Q: The target is a peptidylprolyl isomerase from Pseudomonadota.

Target sequence: MLKKTVANNKVVYLTYSIIDQNGAVFEQYDVPIGYVHGANSGLFEKIEATLAGHEEGERVEVILTPGDGFGQHQPELTFTDSIDNVPPQFRHVGASVSFENDAGESKEFRVTKIEDGKLTVDGNHPLAGQTVRFIVNIVDIRDATAEEIANGRPEDAGAPRLH

Starting minibinder: MSEIERILKEIEKSSPEEFKKLLKKLAEIVKEKGNEKALRLVKRYSEEFERYEESGNYPGYLGPPPFRMDLFENLRENFLKRIEEILSQ

Computed backbone of the complex, before any changes:
């Protein structure tokens, strides 16, 4: 019996991992999540294009450059200051600090480095500037209904067929 | 309505923090009733939720950032579907 393949107007259920440029797992999401192929899914274009034609049950690796995925690192969103100028509650790597711009918009920065009496915060996505690897497992594929195609998403989270 | 059914109804509308607490409560109940398949599922989803929590404000996902609640809602709905299947056996 032929296995189903990823094609337009299918609902594709998948799990995924993101491997950063250093080979560490940045994210692992092992609960099936569905999208409607070819219906403005919101997936990174390179991921959706690479999945096309693959079979149910396949493991697919997709390399995303900054241009394909999380964008370039913007050095202007990185700030370093003496740790003495930073409130004590934020003096650890991973701390979140909000800054407000001149327009009153808040932006989240994360402490990324504390070294030599200096503390660095960064407002970039952690993967900005990186070429990353997505590992996608295609769990199940089914036909989308007309309503799902029109909405651009599955009506349910799905409980795909499992063996 | 049974205690398990009541908890599942609470899970259906739960926040992430409530979900974590309700899974712990459900694990105790299904363990005491000896339902090993249900217990394994509850433990698996507790681990998945911990990974979701650890991703914090920087969720990785397959496209430009949506809000994190979509990932949580998908996790919660998947759990409910799976646990209902097990309990109906």
């Amino acid at each position: 019996m032929l296995k189903k393949t990823v094609a337009n107007n299918k609902v594709v259920y998948l799990t995924y991992s993101i491997i950063d440029q250093n080979g560490a797992v940045f994210e692992q999401y092992d609960v099936p999540i569905g999208y409607v192929h070819g219906a403005n899914s919101g997936l990174f274009e390179k991921i959706e294009a690479t999945l096309a034609g693959h079979e149910e049950g396949e493991r697919v690796e997709v390399i995303l450059t900054p241009g394909d995925g999380f964008g370039q690192h913007q050095p202007e969103l990185t700030f370093t200051d003496s740790i003495d100028n930073v409130p004590p509650q934020f003096r650890h790597v991973g701390a979140s600090v909000s800054f407000e711009n001149d327009a009153g918009e808040s932006k989240e920065f994360r402490v990324t480095k504390i070294e030599d009496g200096k503390l660095t915060v960064d407002g970039n996505h952690p993967l900005a500037g990186q070429t990353v690897r997505f590992i996608v497992n295609i769990v199940d594929i089914r036909d989308a209904t007309a309503e799902e195609i029109a909405n651009g998403r599955p009506e349910d989270a799905g409980a795909p067929r499992l063996h | 309505m049974s205690e398990i059914e009541r908890i599942l109804k609470e899970i259906e509308k739960s926040s992430p923090e409530e979900f974590k607490k309700l899974l712990k409560k459900l694990a105790e109940i299904v363990k005491e009733k000896g339902n090993e398949k249900a217990l394994r599922l509850v433990k698996r989803y507790s681990e998945e939720f911990e990974r979701y929590e650890e991703s914090g404000n920087y969720p990785g996902y397959l496209g430009p950032p949506p809000f994190r609640m979509d990932l949580f809602e998908n996790l919660r709905e998947n759990f409910l579907k799976r646990i209902e299947e097990i309990l109906s056996q």

None of these binders has been made or tested, so all structures and outcomes are computed predictions.

The first candidate carries Glu48Lys, Leu62Lys, Leu71Asp and Arg82Phe. Binder Glu48 in helix 3 lies by target Asp30 and Val31, and loop residue Leu62 contacts target Leu14, Tyr16, Leu43 and Phe134. In helix 4, Leu71 meets target Tyr29 and Arg82 meets target Leu162. Is this predicted to be the better binder?

A: No, it is predicted to be far worse, with no reliable bound arrangement. Charging two leucine sites that face nonpolar groups is a plausible cause, though no change is isolated. The starting sequence remains the working design.

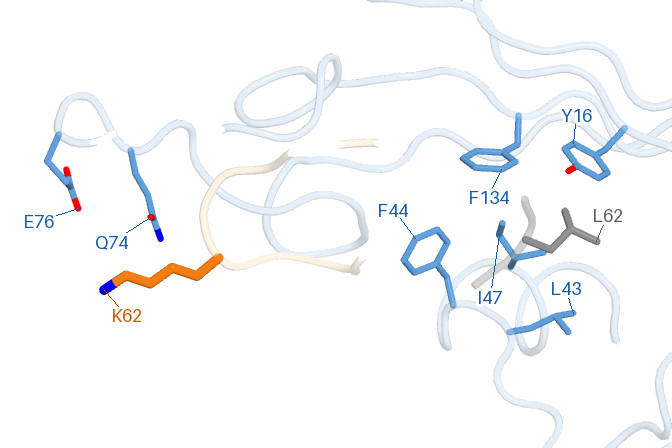
Leu62Lys is overlaid on the starting pose near target Tyr16, Leu43 and Phe134, with the old side chain gray, the new one orange and target residues blue. Here and below, any dashes link polar atoms that lie close in one sampled model; the text counts only contacts that most of the models share.

Q: Binder loop residue Phe67 has no steady target contact, while Lys81 in helix 4 forms a salt bridge with target Asp156. What do Phe67Ser and Lys81Tyr do to binding?

A: They greatly weaken predicted binding, leaving the binder's placement uncertain. Tyrosine cannot replace lysine's positive charge, which may explain the loss, but the serine could contribute.

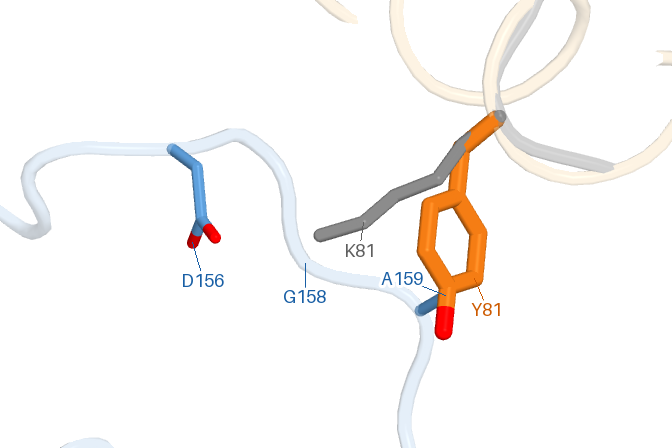
Lys81Tyr is overlaid on the starting pose near target Asp156, Gly158 and Ala159.

Q: Next come Glu48Asp and Tyr58Phe. Glu48 touches target Val31 near the like-charged Asp30, and loop residue Tyr58 rests against target Arg110, His125 and Pro126. Would this candidate bind better or worse than the working design?

A: Far worse, by prediction, and no dependable complex emerges. Either the shorter acid or the missing tyrosine hydroxyl could be responsible.

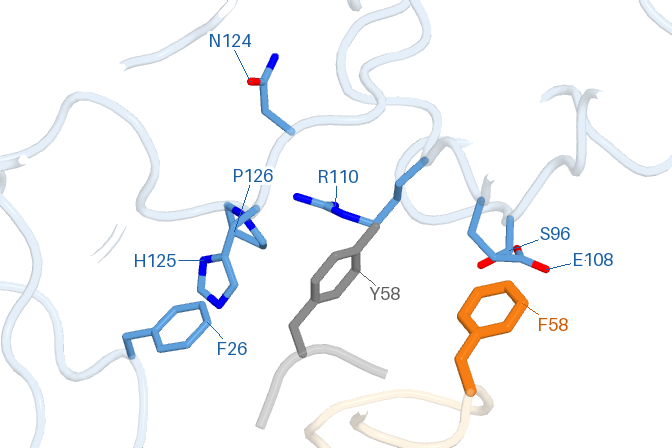
Tyr58Phe is overlaid on the starting pose near target Arg110, His125 and Pro126.

Q: The same Tyr58Phe now comes with Glu84Lys, at a helix 4 position without steady target contact. Can you tell me whether this pair damages the interface?

A: Predicted binding holds about level, so the working design stays. Phe58 keeps target Arg110 and Pro126 but loses His125, and binder Leu62 loses target Leu43. The hydroxyl seems dispensable, which casts suspicion on Glu48Asp in the previous candidate: aspartate may be too short to reach target Val31.

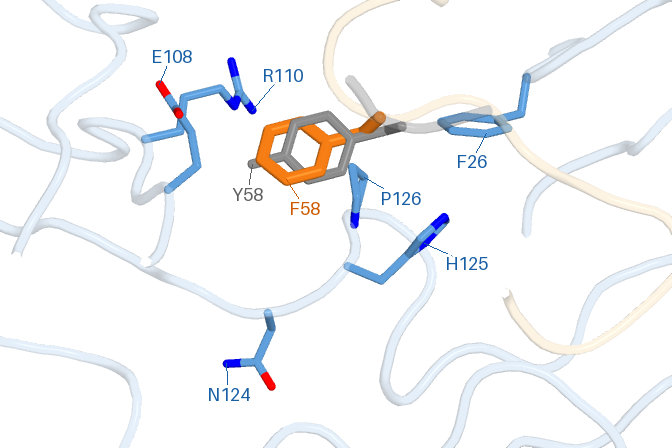
Tyr58Phe is shown with target Arg110, His125 and Pro126.

Q: In helix 4, Leu71 and Asn74 hydrogen-bond to target Tyr29, the leucine through its backbone. Asn74 also bonds to the backbone of target Pro32, while Leu75 and Asn78 touch target Val31. Do Leu71Tyr, Asn74Leu, Leu75Met and Asn78Leu leave binding unchanged?

A: No, predicted binding drops sharply, with no clear docking position. Leucine cannot make Asn74's side-chain hydrogen bonds, and Tyr71 may crowd target Tyr29, but the four effects cannot be separated.

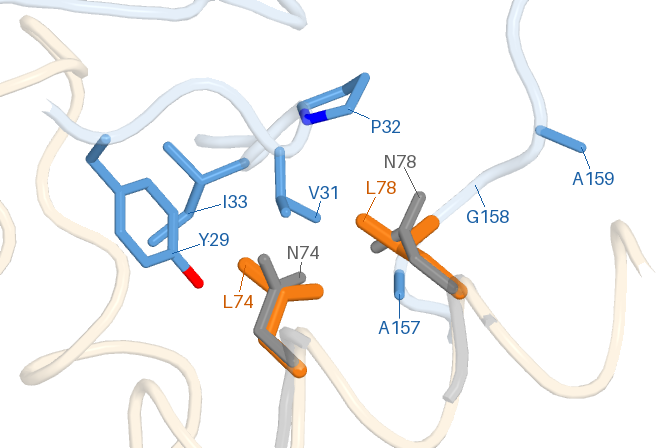
Asn74Leu and Asn78Leu are overlaid on the starting pose near target Tyr29, Val31 and Pro32.

Q: Arg51 in helix 3 forms a salt bridge with target Asp30. Is the Arg51Met candidate predicted to be the better binder?

A: No, it is predicted to be much worse, and this change alone leaves the pose unresolved. Methionine is long but neutral, so the charge pairing probably matters, especially with binder Glu48 also near that aspartate.

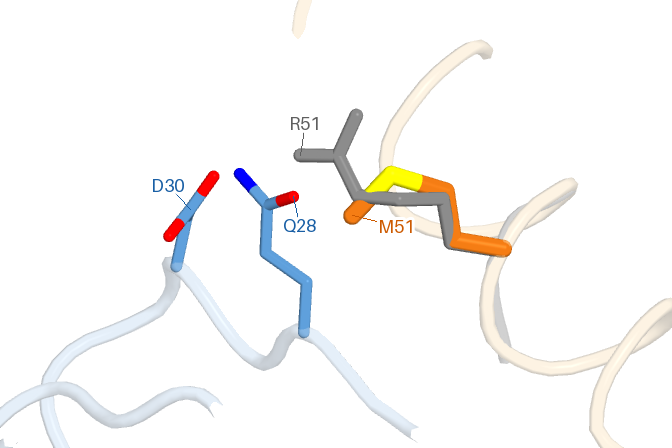
Arg51Met is overlaid on the starting pose near target Gln28 and Asp30.

Q: Arg44 in helix 3 grazes target Asp30, and Arg82 in helix 4 leans on target Leu162. What do Arg44Met and Arg82Asp do to binding?

A: They weaken modelled binding severely, and no trustworthy pose remains. Both make the binder more negative, which may suit the target's nearby acids poorly.

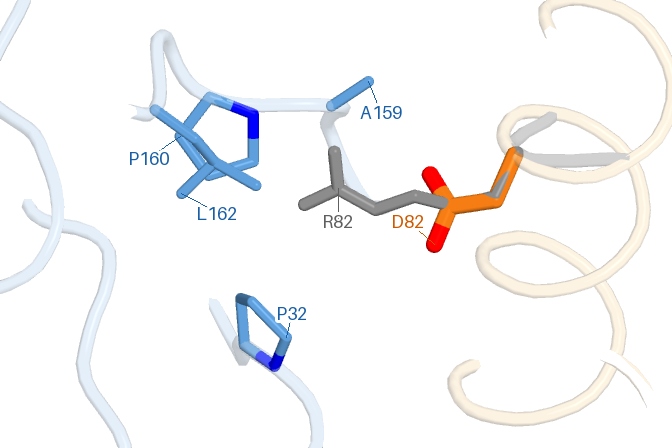
Arg82Asp is overlaid on the starting pose near target Pro32, Pro160 and Leu162.

Q: Now consider Ser55Asn, Asn57Gln, Tyr61Leu and Arg82Ile. Ser55 in helix 3 brushes target Glu27, and loop residue Asn57 brushes target Ser96. Tyr61's backbone bonds to target Tyr16, and Arg82 touches target Leu162. Would binding be better or worse?

A: The prediction is far worse, without a settled complex. Leucine could still make Tyr61's backbone bond, so the old contacts offer no clear explanation.

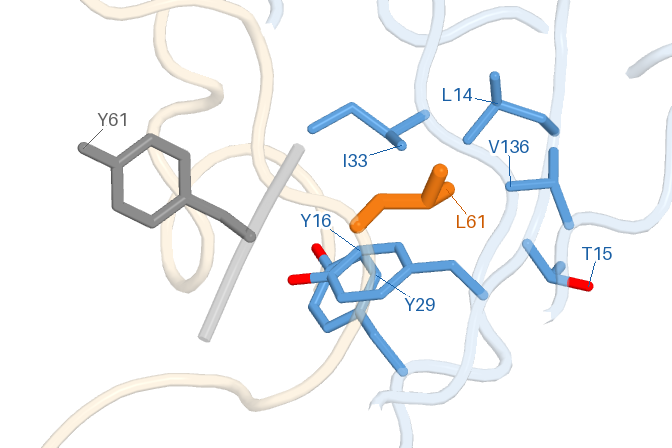
Tyr61Leu is overlaid on the starting pose near target Leu14, Tyr16 and Tyr29.

Q: Binder loop residue Met69 has no lasting target contact, and Asn78 in helix 4 touches target Val31. Do Met69Ile and Asn78Phe damage the interface?

A: No, they are predicted to benefit binding, and both enter the working design. Ile69 reaches target Ile33, and Phe78 covers target Val31 and Pro32. Nonpolar side chains plausibly suit this greasy patch, though neither earns the credit alone. Among other shifts, binder Arg51 gains target Gln28 and Leu75's backbone bonds to target Tyr29, while Arg82 loses target Leu162.

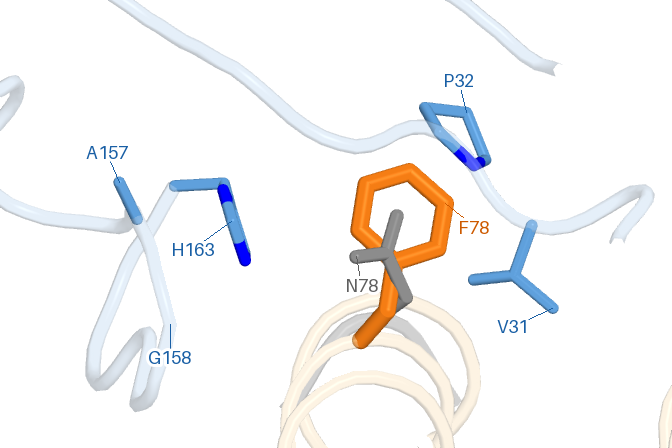
Asn78Phe is shown with target Val31, Pro32 and Ala157.

Q: Tyr52 in helix 3 makes no steady target contact. Does Tyr52Leu leave binding unchanged?

A: No, predicted binding goes up, and the change is kept. Leu52 has no steady contact either. Elsewhere, binder Arg68 gains a backbone bond with target Arg161 and contact with His163, while binder Tyr58 loses a hydrogen bond to target Arg110 and contact with Pro126. The benefit looks indirect, perhaps from the smaller side chain letting the loop resettle.

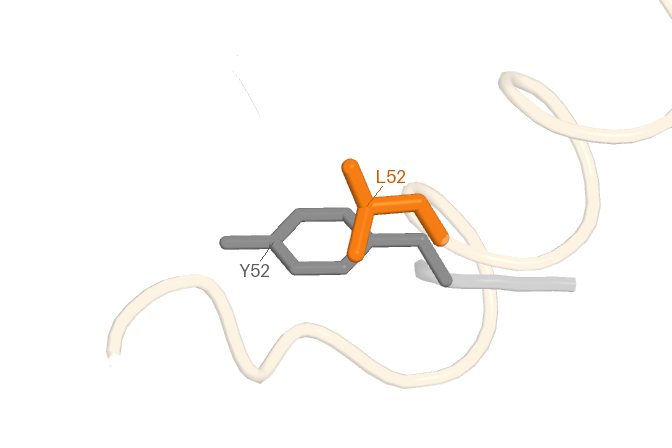
Tyr52Leu is shown with no target residue close enough to draw.

Q: Binder Arg51 and Glu73 form salt bridges with target Asp30 and Arg161, respectively. In the binder's loop, Gly60 skims target Tyr16 and Glu27, and Gly63 skims target Gly42 through Phe44. Is a candidate with Arg51Leu, Gly60Tyr, Gly63Met and Glu73Gln predicted to be better?

A: No, it is predicted to be far worse and cannot be placed reliably. Two salt bridges become impossible, and replacing the glycines may strain the loop. Given Arg51Met, losing the arginine might be enough.

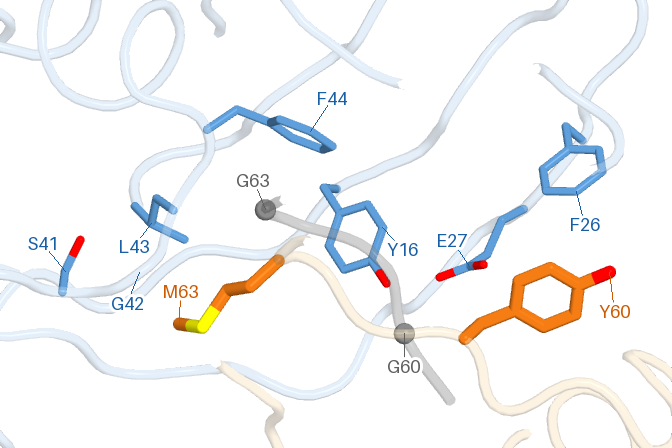
Gly63Met and Gly60Tyr are shown with target Tyr16, Glu27, Leu43 and Phe44.

Q: Leu71 in helix 4 lies against target Tyr29 and bonds to it through the backbone. What does Leu71Val do to binding?

A: It strongly weakens computed binding, leaving the pose in doubt. Valine is also nonpolar, but it is shorter and less comfortable in a helix, so it may fit the tyrosine poorly.

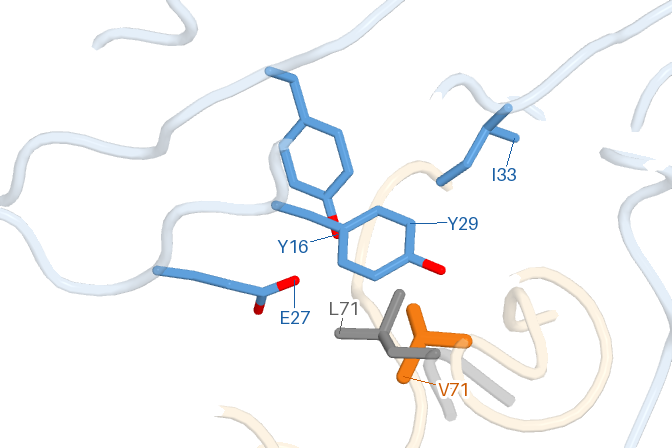
Leu71Val is shown with target Tyr16, Tyr29 and Ile33.

Q: Ser55 in helix 3 currently has no steady target contact. Would the Ser55Lys candidate bind better or worse than the working design?

A: Better, by prediction, and it becomes the working design. Lys55 hydrogen-bonds to the backbone of target Phe26. Binder Leu52 now touches target Tyr29, while Arg68 loses target His163. Lysine probably spans a gap that serine cannot, and its charge may suit neighbouring target Glu27.

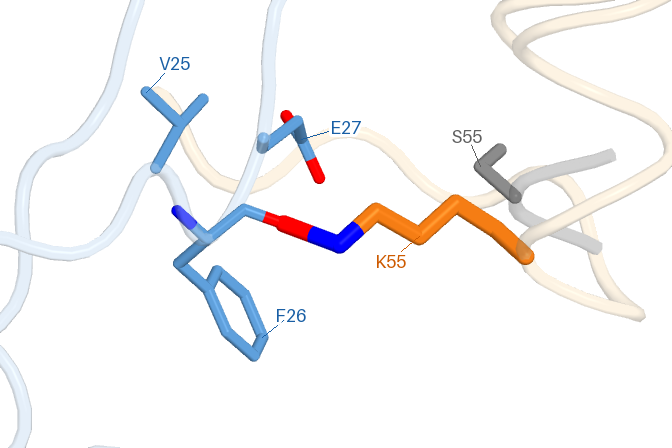
Ser55Lys is shown with target Val25, Phe26 and Glu27.

Q: Binder loop residues Pro64 and Ile69 contact target Phe44 and Ile33, respectively. In helix 4, Glu77 lightly touches the target around Ala157, and Lys81 now only grazes target Asp156. Do Pro64Leu, Ile69His, Glu77Leu and Lys81Asn harm the interface?

A: Yes, binding is expected to suffer badly, and no convincing complex forms. Losing proline's rigidity and making position 69 more polar may unsettle the loop, although the helix changes could also matter.

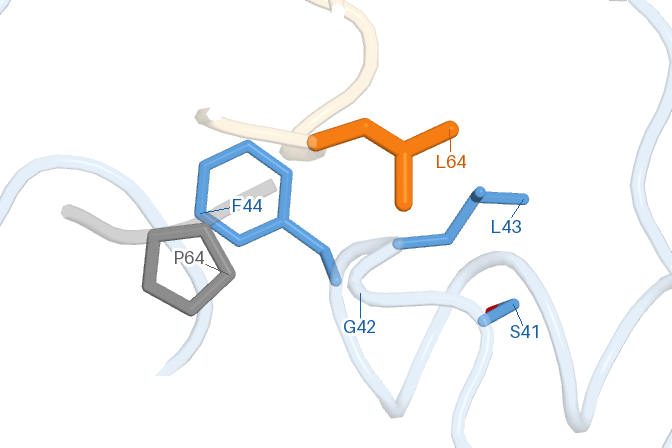
Pro64Leu is overlaid on the working design's pose near target Leu43 and Phe44.

Q: Back at binder Leu71, which still rests on target Tyr29, does Leu71Ser leave binding unchanged?

A: No, predicted binding falls steeply, with no well-defined pose. Both serine and valine retain the backbone needed for the hydrogen bond, so leucine's reach and nonpolar bulk appear to be what counts.

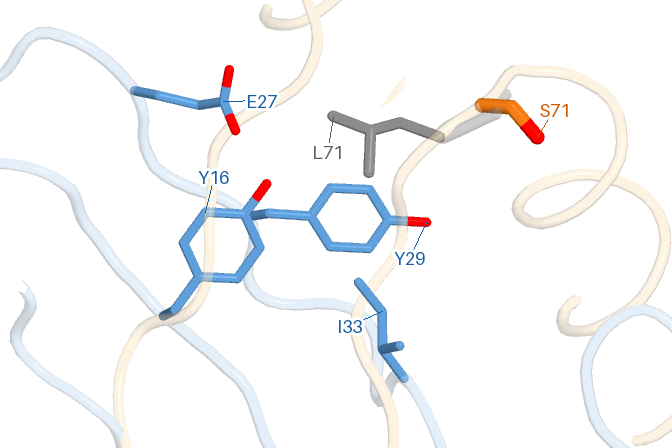
Leu71Ser is overlaid on the working design's pose near target Tyr16, Tyr29 and Ile33.

Q: Asn35Glu, Pro59Glu, Tyr61Ala and Phe67Ser all lie in binder loops. Asn35 has no steady partner, and Pro59 brushes target Glu27. Tyr61 now contacts target Phe26, Phe70 and His125, and Phe67 touches target Gly42. Is this candidate predicted to be better?

A: Yes, it is predicted to be better, and all four changes are kept. Ala61 retains target Phe70 and bonds through its backbone to target Glu27. Glu59 only brushes that glutamate, while Glu35 and Ser67 lack steady contacts. Binder Lys55 gains contact with target Glu27 and Pro65 with target Phe70, while Ile69 loses target Ile33. A less bulky loop may seat better, but no single change can be credited. Ser67 being tolerated here also hints that Lys81Tyr causes the earlier pair's loss.

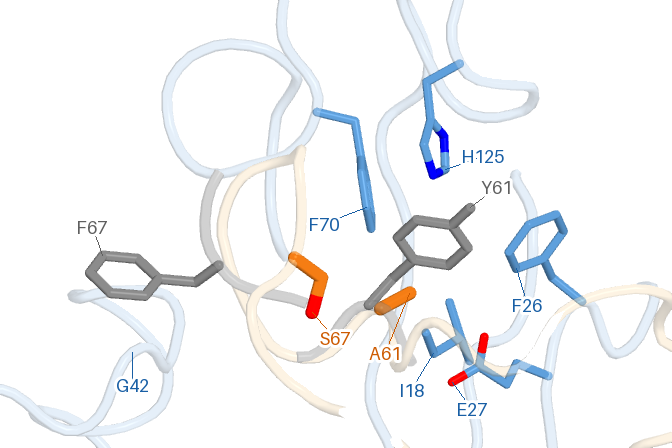
Tyr61Ala and Phe67Ser are shown with target Glu27, Gly42 and Phe70.

Q: Binder Arg51 pairs with target Asp30, and Pro64 sits against target Phe44. In helix 4, Glu73 grazes target Arg161 and Glu77 touches target Ala157. What do Arg51Gln, Pro64Met, Glu73Trp and Glu77Ile do to binding?

A: They greatly weaken predicted binding, and the pose becomes unreliable. Neutral glutamine cannot keep the salt bridge, consistent with the other Arg51 replacements, though losing the proline may add to the cost.

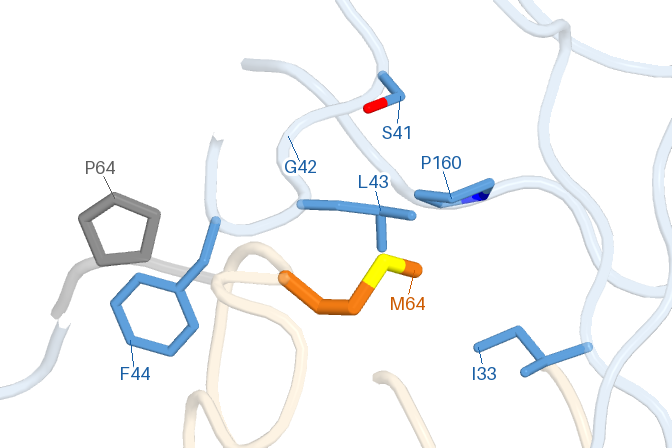
Pro64Met is overlaid on the working design's pose near target Gly42, Leu43 and Phe44.

Q: In helix 3, Arg44 skims target Asp30, and Glu48 contacts target Asp30 and Val31. Loop residue Glu59 brushes target Glu27, while Ala61 engages target Glu27 and Phe70. With Arg44Ala, Glu48Tyr, Glu59Arg and Ala61Glu, would binding be better or worse?

A: Much worse, by prediction, with no secure placement. Glu61 may be repelled by target Glu27, and Tyr48 may be too bulky, but neither effect is isolated.

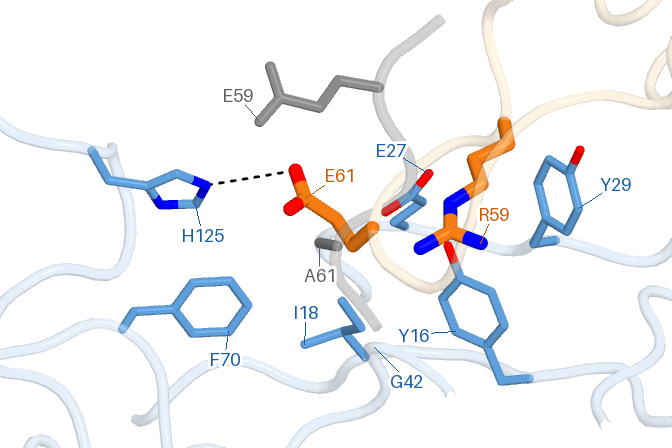
Ala61Glu and Glu59Arg are shown with target Tyr16, Glu27 and Phe70.

Q: Which design comes out best overall?

A: The one carrying Asn35Glu, Tyr52Leu, Ser55Lys, Pro59Glu, Tyr61Ala, Phe67Ser, Met69Ile and Asn78Phe. It is predicted to bind far better than the start, with a confidently modelled interface.

Final sequence: MSEIERILKEIEKSSPEEFKKLLKKLAEIVKEKGEEKALRLVKRYSEEFERLEEKGNYEGALGPPPSRIDLFENLREFFLKRIEEILSQ

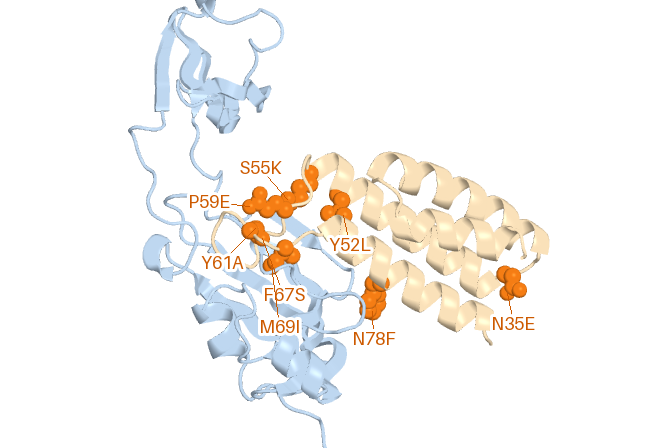
The final complex shows the target in pale blue and the binder in pale orange, with side chains that differ from the start as orange spheres.

Q: What does this target want from a binder?

A: The predictions favor two helices gripping the target from Glu27 to Ile33. In helix 3, long positive side chains, Arg51 and Lys55, form salt bridges with target Asp30 and Glu27, respectively. Leucines at binder positions 52 and 71 lie against target Tyr29, and Asn74 hydrogen-bonds to that tyrosine and the target's backbone. Binder Tyr45, Leu75 and Phe78 cover target Val31, with the phenylalanine extending to target Pro32 and Ala157. Binder Lys81 adds a salt bridge with target Asp156.

In the binder's loop, they favor nonpolar Leu62 against target Tyr16 and Phe134, Pro64 against target Phe44, and small Ala61 with Pro65 beside target Phe70.

The clearest things to avoid are neutralizing Arg51 and shortening Leu71, since each alone sharply lowers predicted binding. Combined changes suggest, less firmly, keeping Glu48, Pro64, Asn74, Lys81 and the loop glycines, and keeping charge away from binder positions 61 and 62.